The target is an HTH araC/xylS-type domain-containing protein from an Acidobacteriota bacterium: MDRRIHTAISLIERQLHAELSLEEIARAVNLSPSRFCHLFKAAMGLPPAQYFKALRLSQAKKLLETSMLNIKQIMSRVGIKDKSHFSREFKRAYGLTPKQYRASYPLERAGEQAVSAAVAATANK

The starting binder was a 114-residue nanobody: DVQLQESGGGLVQAGGSLRLSCAASGSIVSIFIVGWWRQAPGKEREFVARIESDGRTSLADSVKGRFTISIDSAENTLALQMNRLKPEDTAVYYCFALDWRAYWGQGTQVTVSS

Here is the predicted structure of the unmutated complex.
Amino acid sequence: MDRRIHTAISLIERQLHAELSLEEIARAVNLSPSRFCHLFKAAMGLPPAQYFKALRLSQAKKLLETSMLNIKQIMSRVGIKDKSHFSREFKRAYGLTPKQYRASYPLERAGEQAVSAAVAATANK
Amino acid sequence: DVQLQESGGGLVQAGGSLRLSCAASGSIVSIFIVGWWRQAPGKEREFVARIESDGRTSLADSVKGRFTISIDSAENTLALQMNRLKPEDTAVYYCFALDWRAYWGQGTQVTVSS
């Protein structure tokens, strides 16, 4: 993997809250935006914008599972401003809205875990 | 943290087939992106195939029509079926997961003899 792409991924992962632009990230690794997108897609198999979205949604899911942060606080931590967009994209990826996911996850004890897992698996199949 | 372990690599004659498997800790269907990358000797690691959590699949142009990526939910594994293998498919194949962050397996060697 190109060292500059590895550096860019590390920067993205550490600073999601900062809402860094494509131009800012490309500049940080001494690339034009166009060259950065090309190299990133070649290395990672997807455009930087899609990688950003995936990482933000995945980190939001982790925060829903492991913290007491509310939805607004989670959005701020992962650099998402639009609540409607967040809810829609999260549901597309994971089968539940963030609110529904939070409600099912704290109840993921022995019996209730099986019900929530079955709903999520059905939504993904 | 996601732990990934590949299996199924080996030596195969050109035109043959091989099936790679990747076992993941945790539910693989809930991971945003899972897939396969490969690195040939003297080359950079390159994309081969991926599945997104909504079921969408993507393959590199060089393997379309020959490789198939799938998830076995019951076994909680990611698979790469590789058919009509060519010497240029020789590489270390890595399982990849994008969840909380990027995770890579240790890799499995695939060698295609002419």

The site was mostly helical. Binder F32 in CDR1 rested against target A54, L57, A93 and Y94. In CDR3, binder F96 lay on target M44 and binder L98 on target Y51 and A54, while CDR2 and the framework made hydrogen bonds to the target's backbone. Residues are numbered sequentially along each chain, not by an antibody scheme. Every structure and binding outcome here was computed rather than measured.

## Trial 1: F96D + R101I

The modeled complex suggested that F96D + R101I greatly loosened binding versus the starting design. Binder F96 had covered target M44, while binder R101 only grazed target E13 and L55. The variant could not be placed reliably. A charge beside the greasy methionine was a plausible problem, though the mutations were not separated.

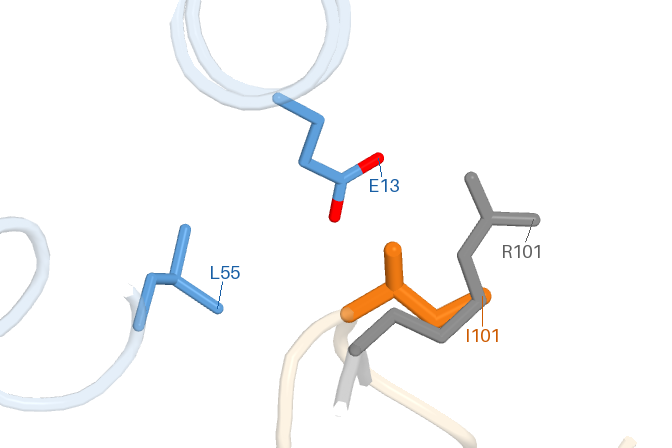
Binder R101I, with the old side chain in gray, the new one in orange, and target E13 and L55 in blue. The close-ups each come from a single predicted structure, whose polar contacts are dashed; the text follows the consensus of the predictions, so the two can differ.

## Trial 2: A102I

The predicted effect of A102I on binding was negative. Binder A102 had used its backbone to hydrogen-bond with target E13, whereas isoleucine leaned on target I9 and Y51. Binder E52 gained a hydrogen bond to target Q50, but the backbone of binder W100 lost its bond to target Q59. The bulkier residue may have nudged CDR3 out of position.

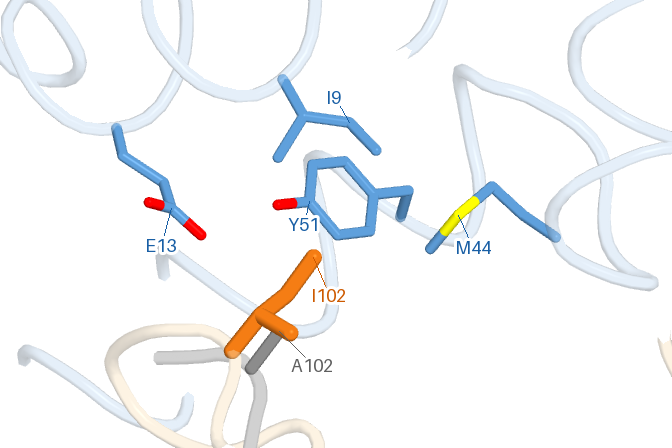
Binder A102I with target I9, E13, M44 and Y51.

## Trial 3: L98E

With L98E in place, the target was predicted to be engaged far worse than by the starting design. The binder's leucine had nestled against target Y51 and A54, and no dependable pose emerged with glutamate. Burying a carboxylate means stripping away its water, a cost this largely nonpolar patch probably could not repay.

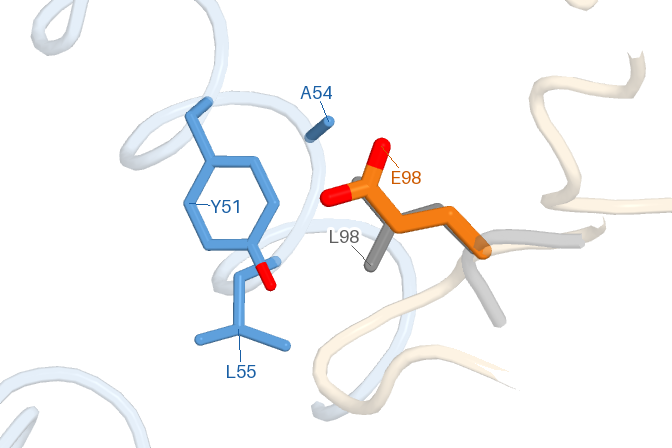
Binder L98E, laid onto the earlier design's pose, with target Y51, A54 and L55.

## Trial 4: R56P + R101G

Modeling suggested that R56P + R101G sharply weakened binding. Binder R56 in CDR2 had no lasting contact, and binder R101 only brushed target E13 and L55, so the contacts did not explain why the pose became uncertain. Proline restricts a backbone and glycine frees it, so either might have altered a loop's shape.

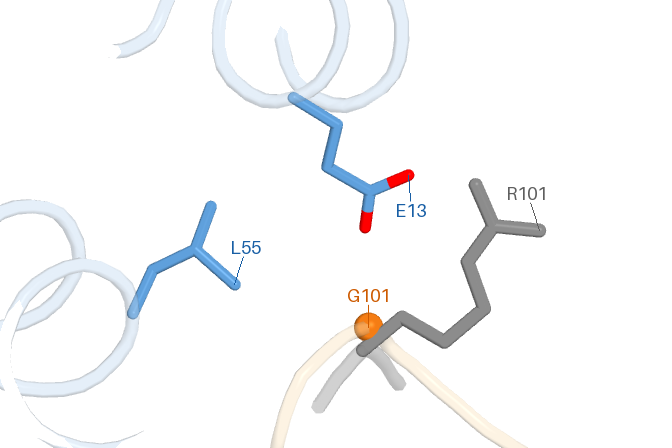
Binder R101G beside target E13 and L55.

## Trial 5: F32Y + A102S

The computed effect of F32Y + A102S on binding was positive, and this variant became the current lead. Binder Y32 kept the ring's contacts with target A54, L57, A93 and Y94 and added a hydrogen bond to target R92. Binder S102 kept its backbone bond to target E13 and bonded to it through the side chain too. The backbone of binder W100 also gained a bond to target S58.

Each mutation added a hydroxyl while preserving existing contacts, which probably helped, though neither could be credited alone.

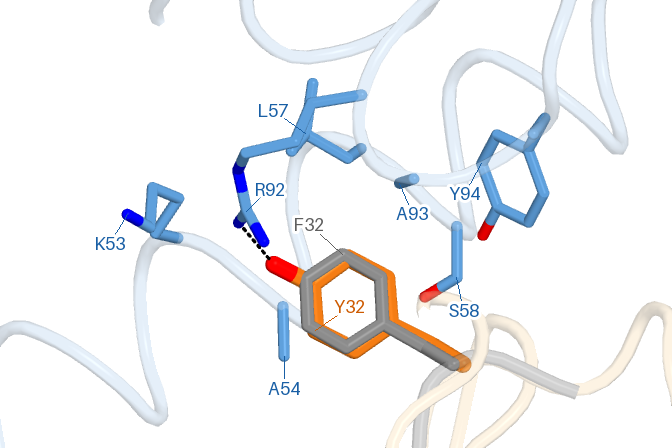
Binder F32Y among target A54, L57, R92, A93 and Y94.

## Trial 6: S30Y + L98Y

With S30Y + L98Y in place, predicted engagement was far worse than for the current lead. Binder S30 in CDR1 had skimmed target K61 and Y94, while binder L98 sat against target Y51 and L55. The variant found no convincing pose, perhaps because tyrosine was too large for the leucine's space.

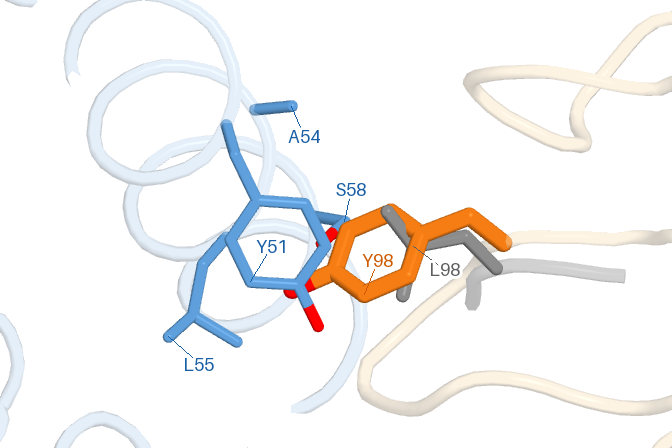
Binder L98Y with target Y51, A54, L55 and S58.

## Trial 7: S30K + L98Y

The model suggested that S30K + L98Y greatly loosened binding, again leaving the pose unresolved. Lysine at binder position 30 could have been repelled by target K61. Still, the mutation shared with the previous trial was L98Y, making crowding against target Y51 and L55 the simpler, though unproven, explanation.

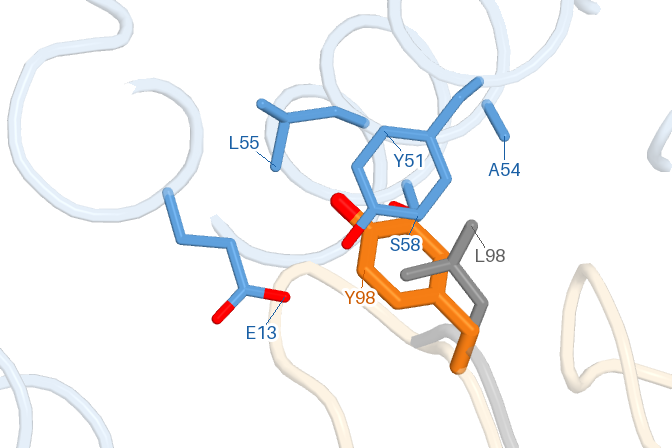
Binder L98Y with target E13, Y51, A54, L55 and S58.

## Trial 8: S53P

The predicted effect of S53P on binding was strongly negative. Binder S53 in CDR2 had hydrogen-bonded to the backbone of target A93, and proline, which cannot donate such a bond, merely rested there. Binder E44 also lost its bond to the backbone of target M1, and binder W100 its backbone bond to target S58, hinting at a wider shift.

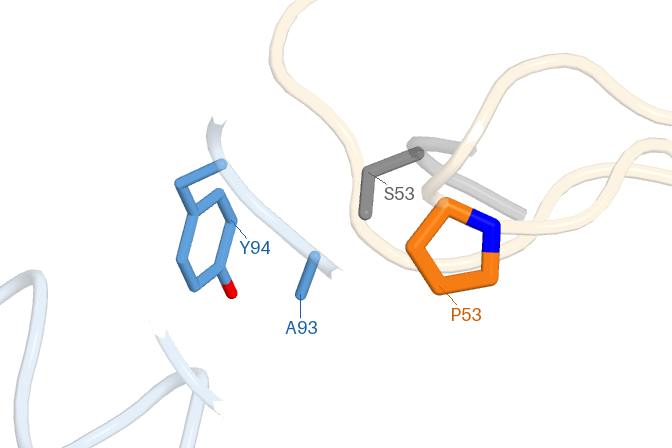
Binder S53P next to target A93 and Y94.

## Trial 9: S53D + S102L

With S53D + S102L in place, the target was expected to be engaged far worse. The binder's serines had hydrogen-bonded to the backbone of target A93 and to target E13, respectively, and the variant gave no trustworthy pose. Neither aspartate nor leucine offers serine's small hydroxyl donor, so either mutation could have been responsible.

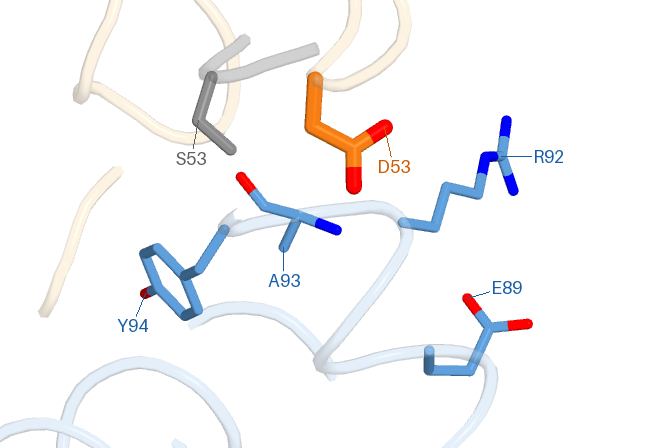
Binder S53D with target E89, R92, A93 and Y94.

## Trial 10: S30W + Y32L

The modeled complex suggested that S30W + Y32L left binding about the same, so the current lead stayed. Binder W30 lay against target K61, Y94 and Y101, reaching much further than serine had. Binder L32 still met target A54, A93 and Y94, but gave up target L57 and the hydrogen bond to R92.

Elsewhere, binder W104 reached target M1, and binder W100 lost its backbone bond to target S58. Gains and losses may have canceled.

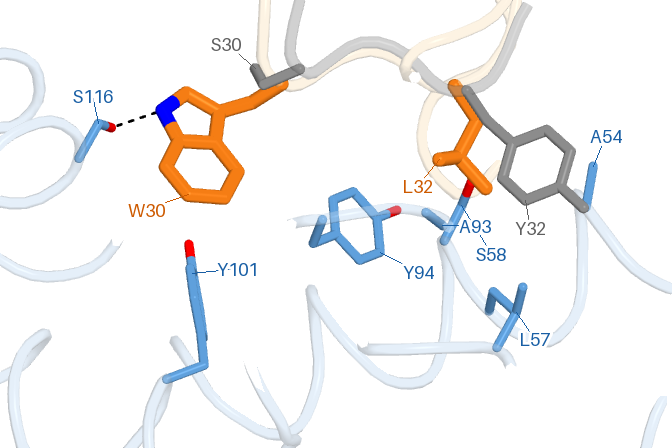
Binder S30W + Y32L with target A54, L57, A93, Y94 and Y101.

## Trial 11: Y32W + R50K

The computed effect of Y32W + R50K on binding was strongly negative, and the variant's placement was uncertain. Tryptophan may have overfilled the space binder Y32 occupied among target A54, L57, A93 and Y94. Equally, the shorter lysine may have missed the hydrogen bond that binder R50, in CDR2, had made to the backbone of target G45.

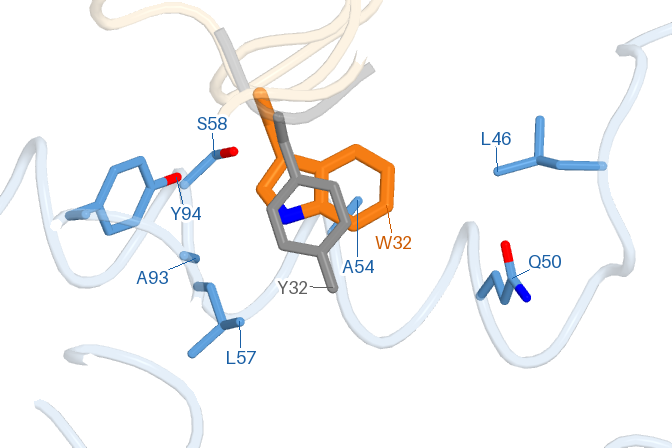
Binder Y32W among target L46, A54, L57, A93 and Y94.

## Trial 12: S53F + D54T

With S53F + D54T in place, modeled engagement was far worse than for the current lead. Binder F53 touched target R92 and A93 but lacked serine's bond to the A93 backbone. Binder D54 had formed a salt bridge with target R92, while threonine made no lasting contact.

Binder Y32 also slipped off target A93, and binder W100 lost its backbone bond to target S58. Binder R56 was no longer close to the like-charged target R92, but any relief apparently fell short.

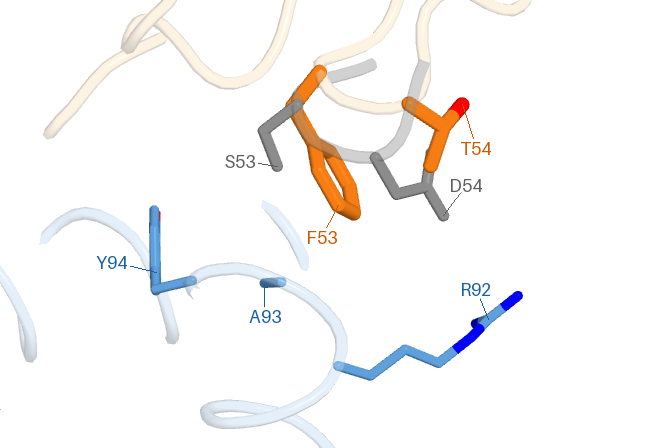
Binder S53F + D54T with target R92, A93 and Y94.

## Trial 13: I33F

The modeled complex suggested that I33F tightened binding, and it joined F32Y + A102S in the current lead. Binder I33 in CDR1 had hardly reached target L46 and A54, whereas phenylalanine settled against target L46 and Y51. The longer, flat side chain likely filled nonpolar space that had been left open. Binder framework residues R45 and W104 also gained contact with target M1.

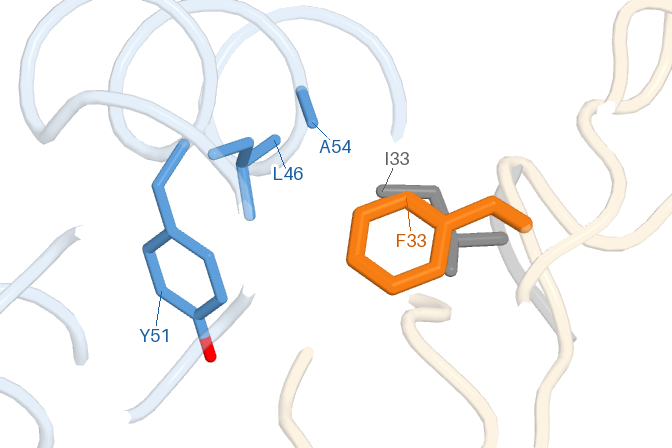
Binder I33F with target L46, Y51 and A54.

## Trial 14: D54N + R101K

The predicted effect of D54N + R101K on binding was neutral, and the pair was not kept. Binder N54 only grazed target R92 and A93, losing aspartate's salt bridge, and binder Y32 lost its hydrogen bond to target R92. Binder K101 lay more closely against target E13 than arginine had. Either these changes balanced or none mattered much.

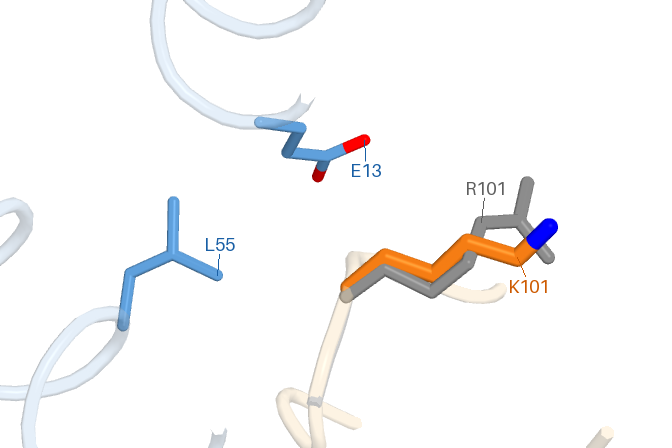
Binder R101K with target E13 and L55.

## Trial 15: R101K

With R101K alone in place, the target was predicted to be engaged about as well as by the current lead, which was retained. The binder's lysine kept the positive charge and again turned a glancing contact with target E13 into a closer one. Since the result was similar with or without D54N, the salt bridge from binder D54 to target R92 seemed dispensable.

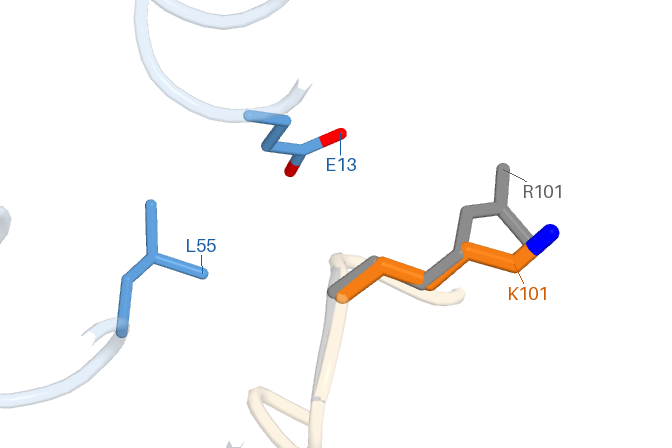
Binder R101K beside target E13 and L55.

## Trial 16: E52W + L98V

Modeling suggested that E52W + L98V loosened binding. Binder E52 in CDR2 had formed a salt bridge with target R92, but tryptophan found no stable partner. Binder L98 had spanned target Y51, A54 and L55, while the shorter valine reached only A54.

Binder Y32 lost its bond to target R92 and binder F47 left target M44, although binder R50 gained a hydrogen bond to that methionine's backbone. Lost charge pairing, thinner packing or both could explain the decline.

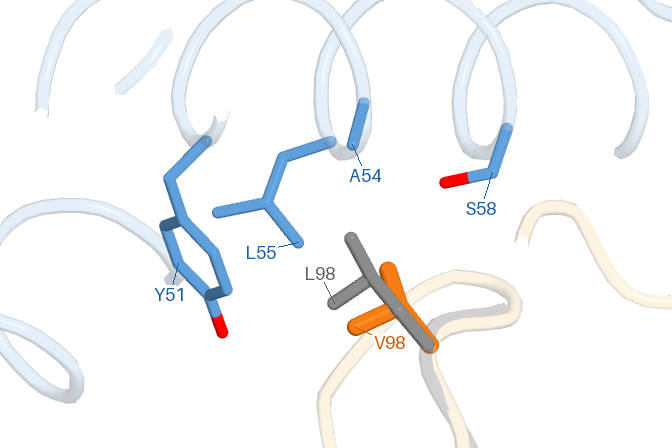
Binder L98V with target Y51, A54, L55 and S58.

## Trial 17: F96V

The computed effect of F96V on binding was negative. The binder's phenylalanine had pressed against target M44, whereas valine made no sustained contact, and binder F33 also lost touch with target Y51. Being nonpolar was apparently not enough here without the ring's reach.

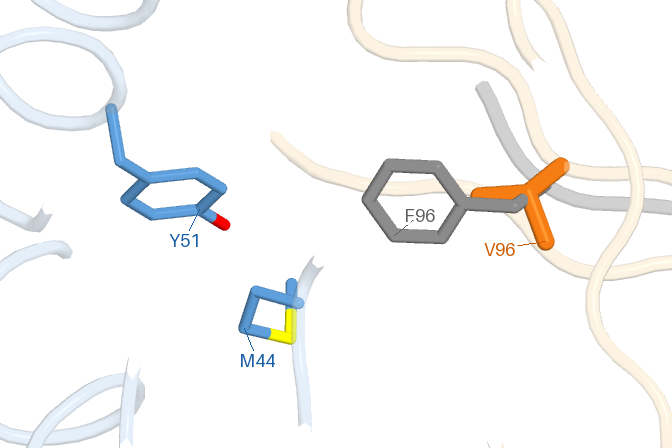
Binder F96V with target M44 and Y51.

## Trial 18: W100G

With W100G in place, the target was predicted to be engaged better than by the current lead, and the mutation was kept. Binder W100 in CDR3 had lain across target Q59 and K62. Glycine gave up that packing but retained the backbone hydrogen bonds to target S58 and Q59.

Binder D99 gained a salt bridge with target K62, and the backbone of binder S30 gained a hydrogen bond to target K61. Removing the bulky ring may have let these polar partners meet.

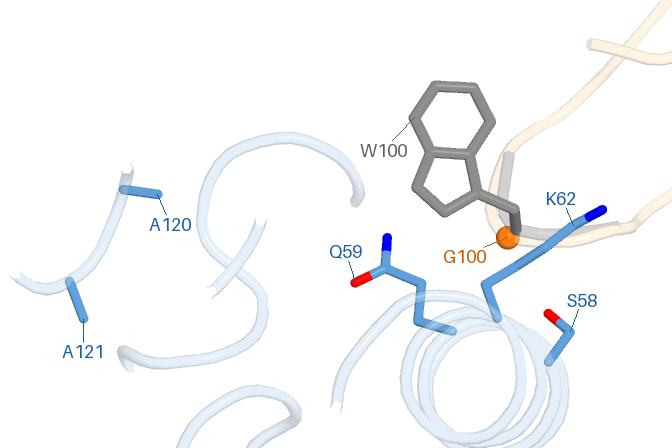
Binder W100G with target S58, Q59 and K62.

## What this target wants

The best design carried F32Y + I33F + W100G + A102S and had a confidently modeled interface. It was predicted to bind far better than the start.

Its sequence was: DVQLQESGGGLVQAGGSLRLSCAASGSIVSIYFVGWWRQAPGKEREFVARIESDGRTSLADSVKGRFTISIDSAENTLALQMNRLKPEDTAVYYCFALDGRSYWGQGTQVTVSS

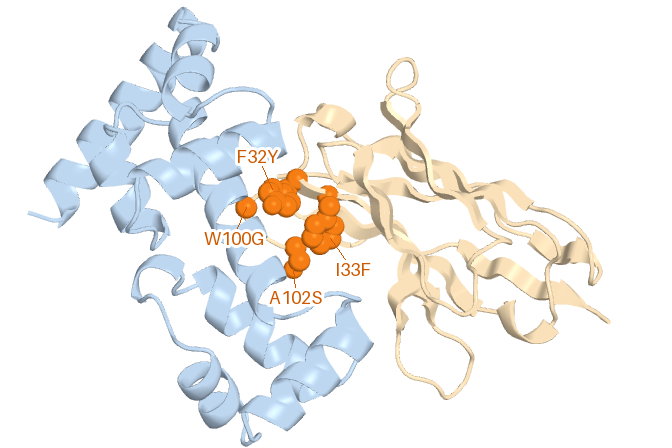
The whole final complex, with the target in pale blue, the binder in pale orange and side chains that differ from the start as orange spheres.

The predictions favor a nonpolar core of well-fitted side chains. That means binder Y32 against target A54, L57, A93 and Y94, binder F33 against target L46 and Y51, binder F96 on target M44, and binder L98 across target Y51, A54 and L55. Binder W37, F47 and R50 flank this core along target residues 43 to 46.

Around the core, they favor small residues and hydrogen bonds: serine at binder 53 for the backbone of target A93, serine at binder 102 for target E13, and glycine at binder 100, whose backbone holds target S58 and Q59 while binder D99 pairs with target K61 and K62. Conservative mutations at binder 54 and 101 appear tolerated.

The clearest things to avoid, in these predictions, are a negative charge at binder 98, a smaller side chain at 96, proline at 53 and nonpolar bulk at 102. Paired mutations also caution, less directly, against resizing binder L98, enlarging S53 or putting tryptophan at 32.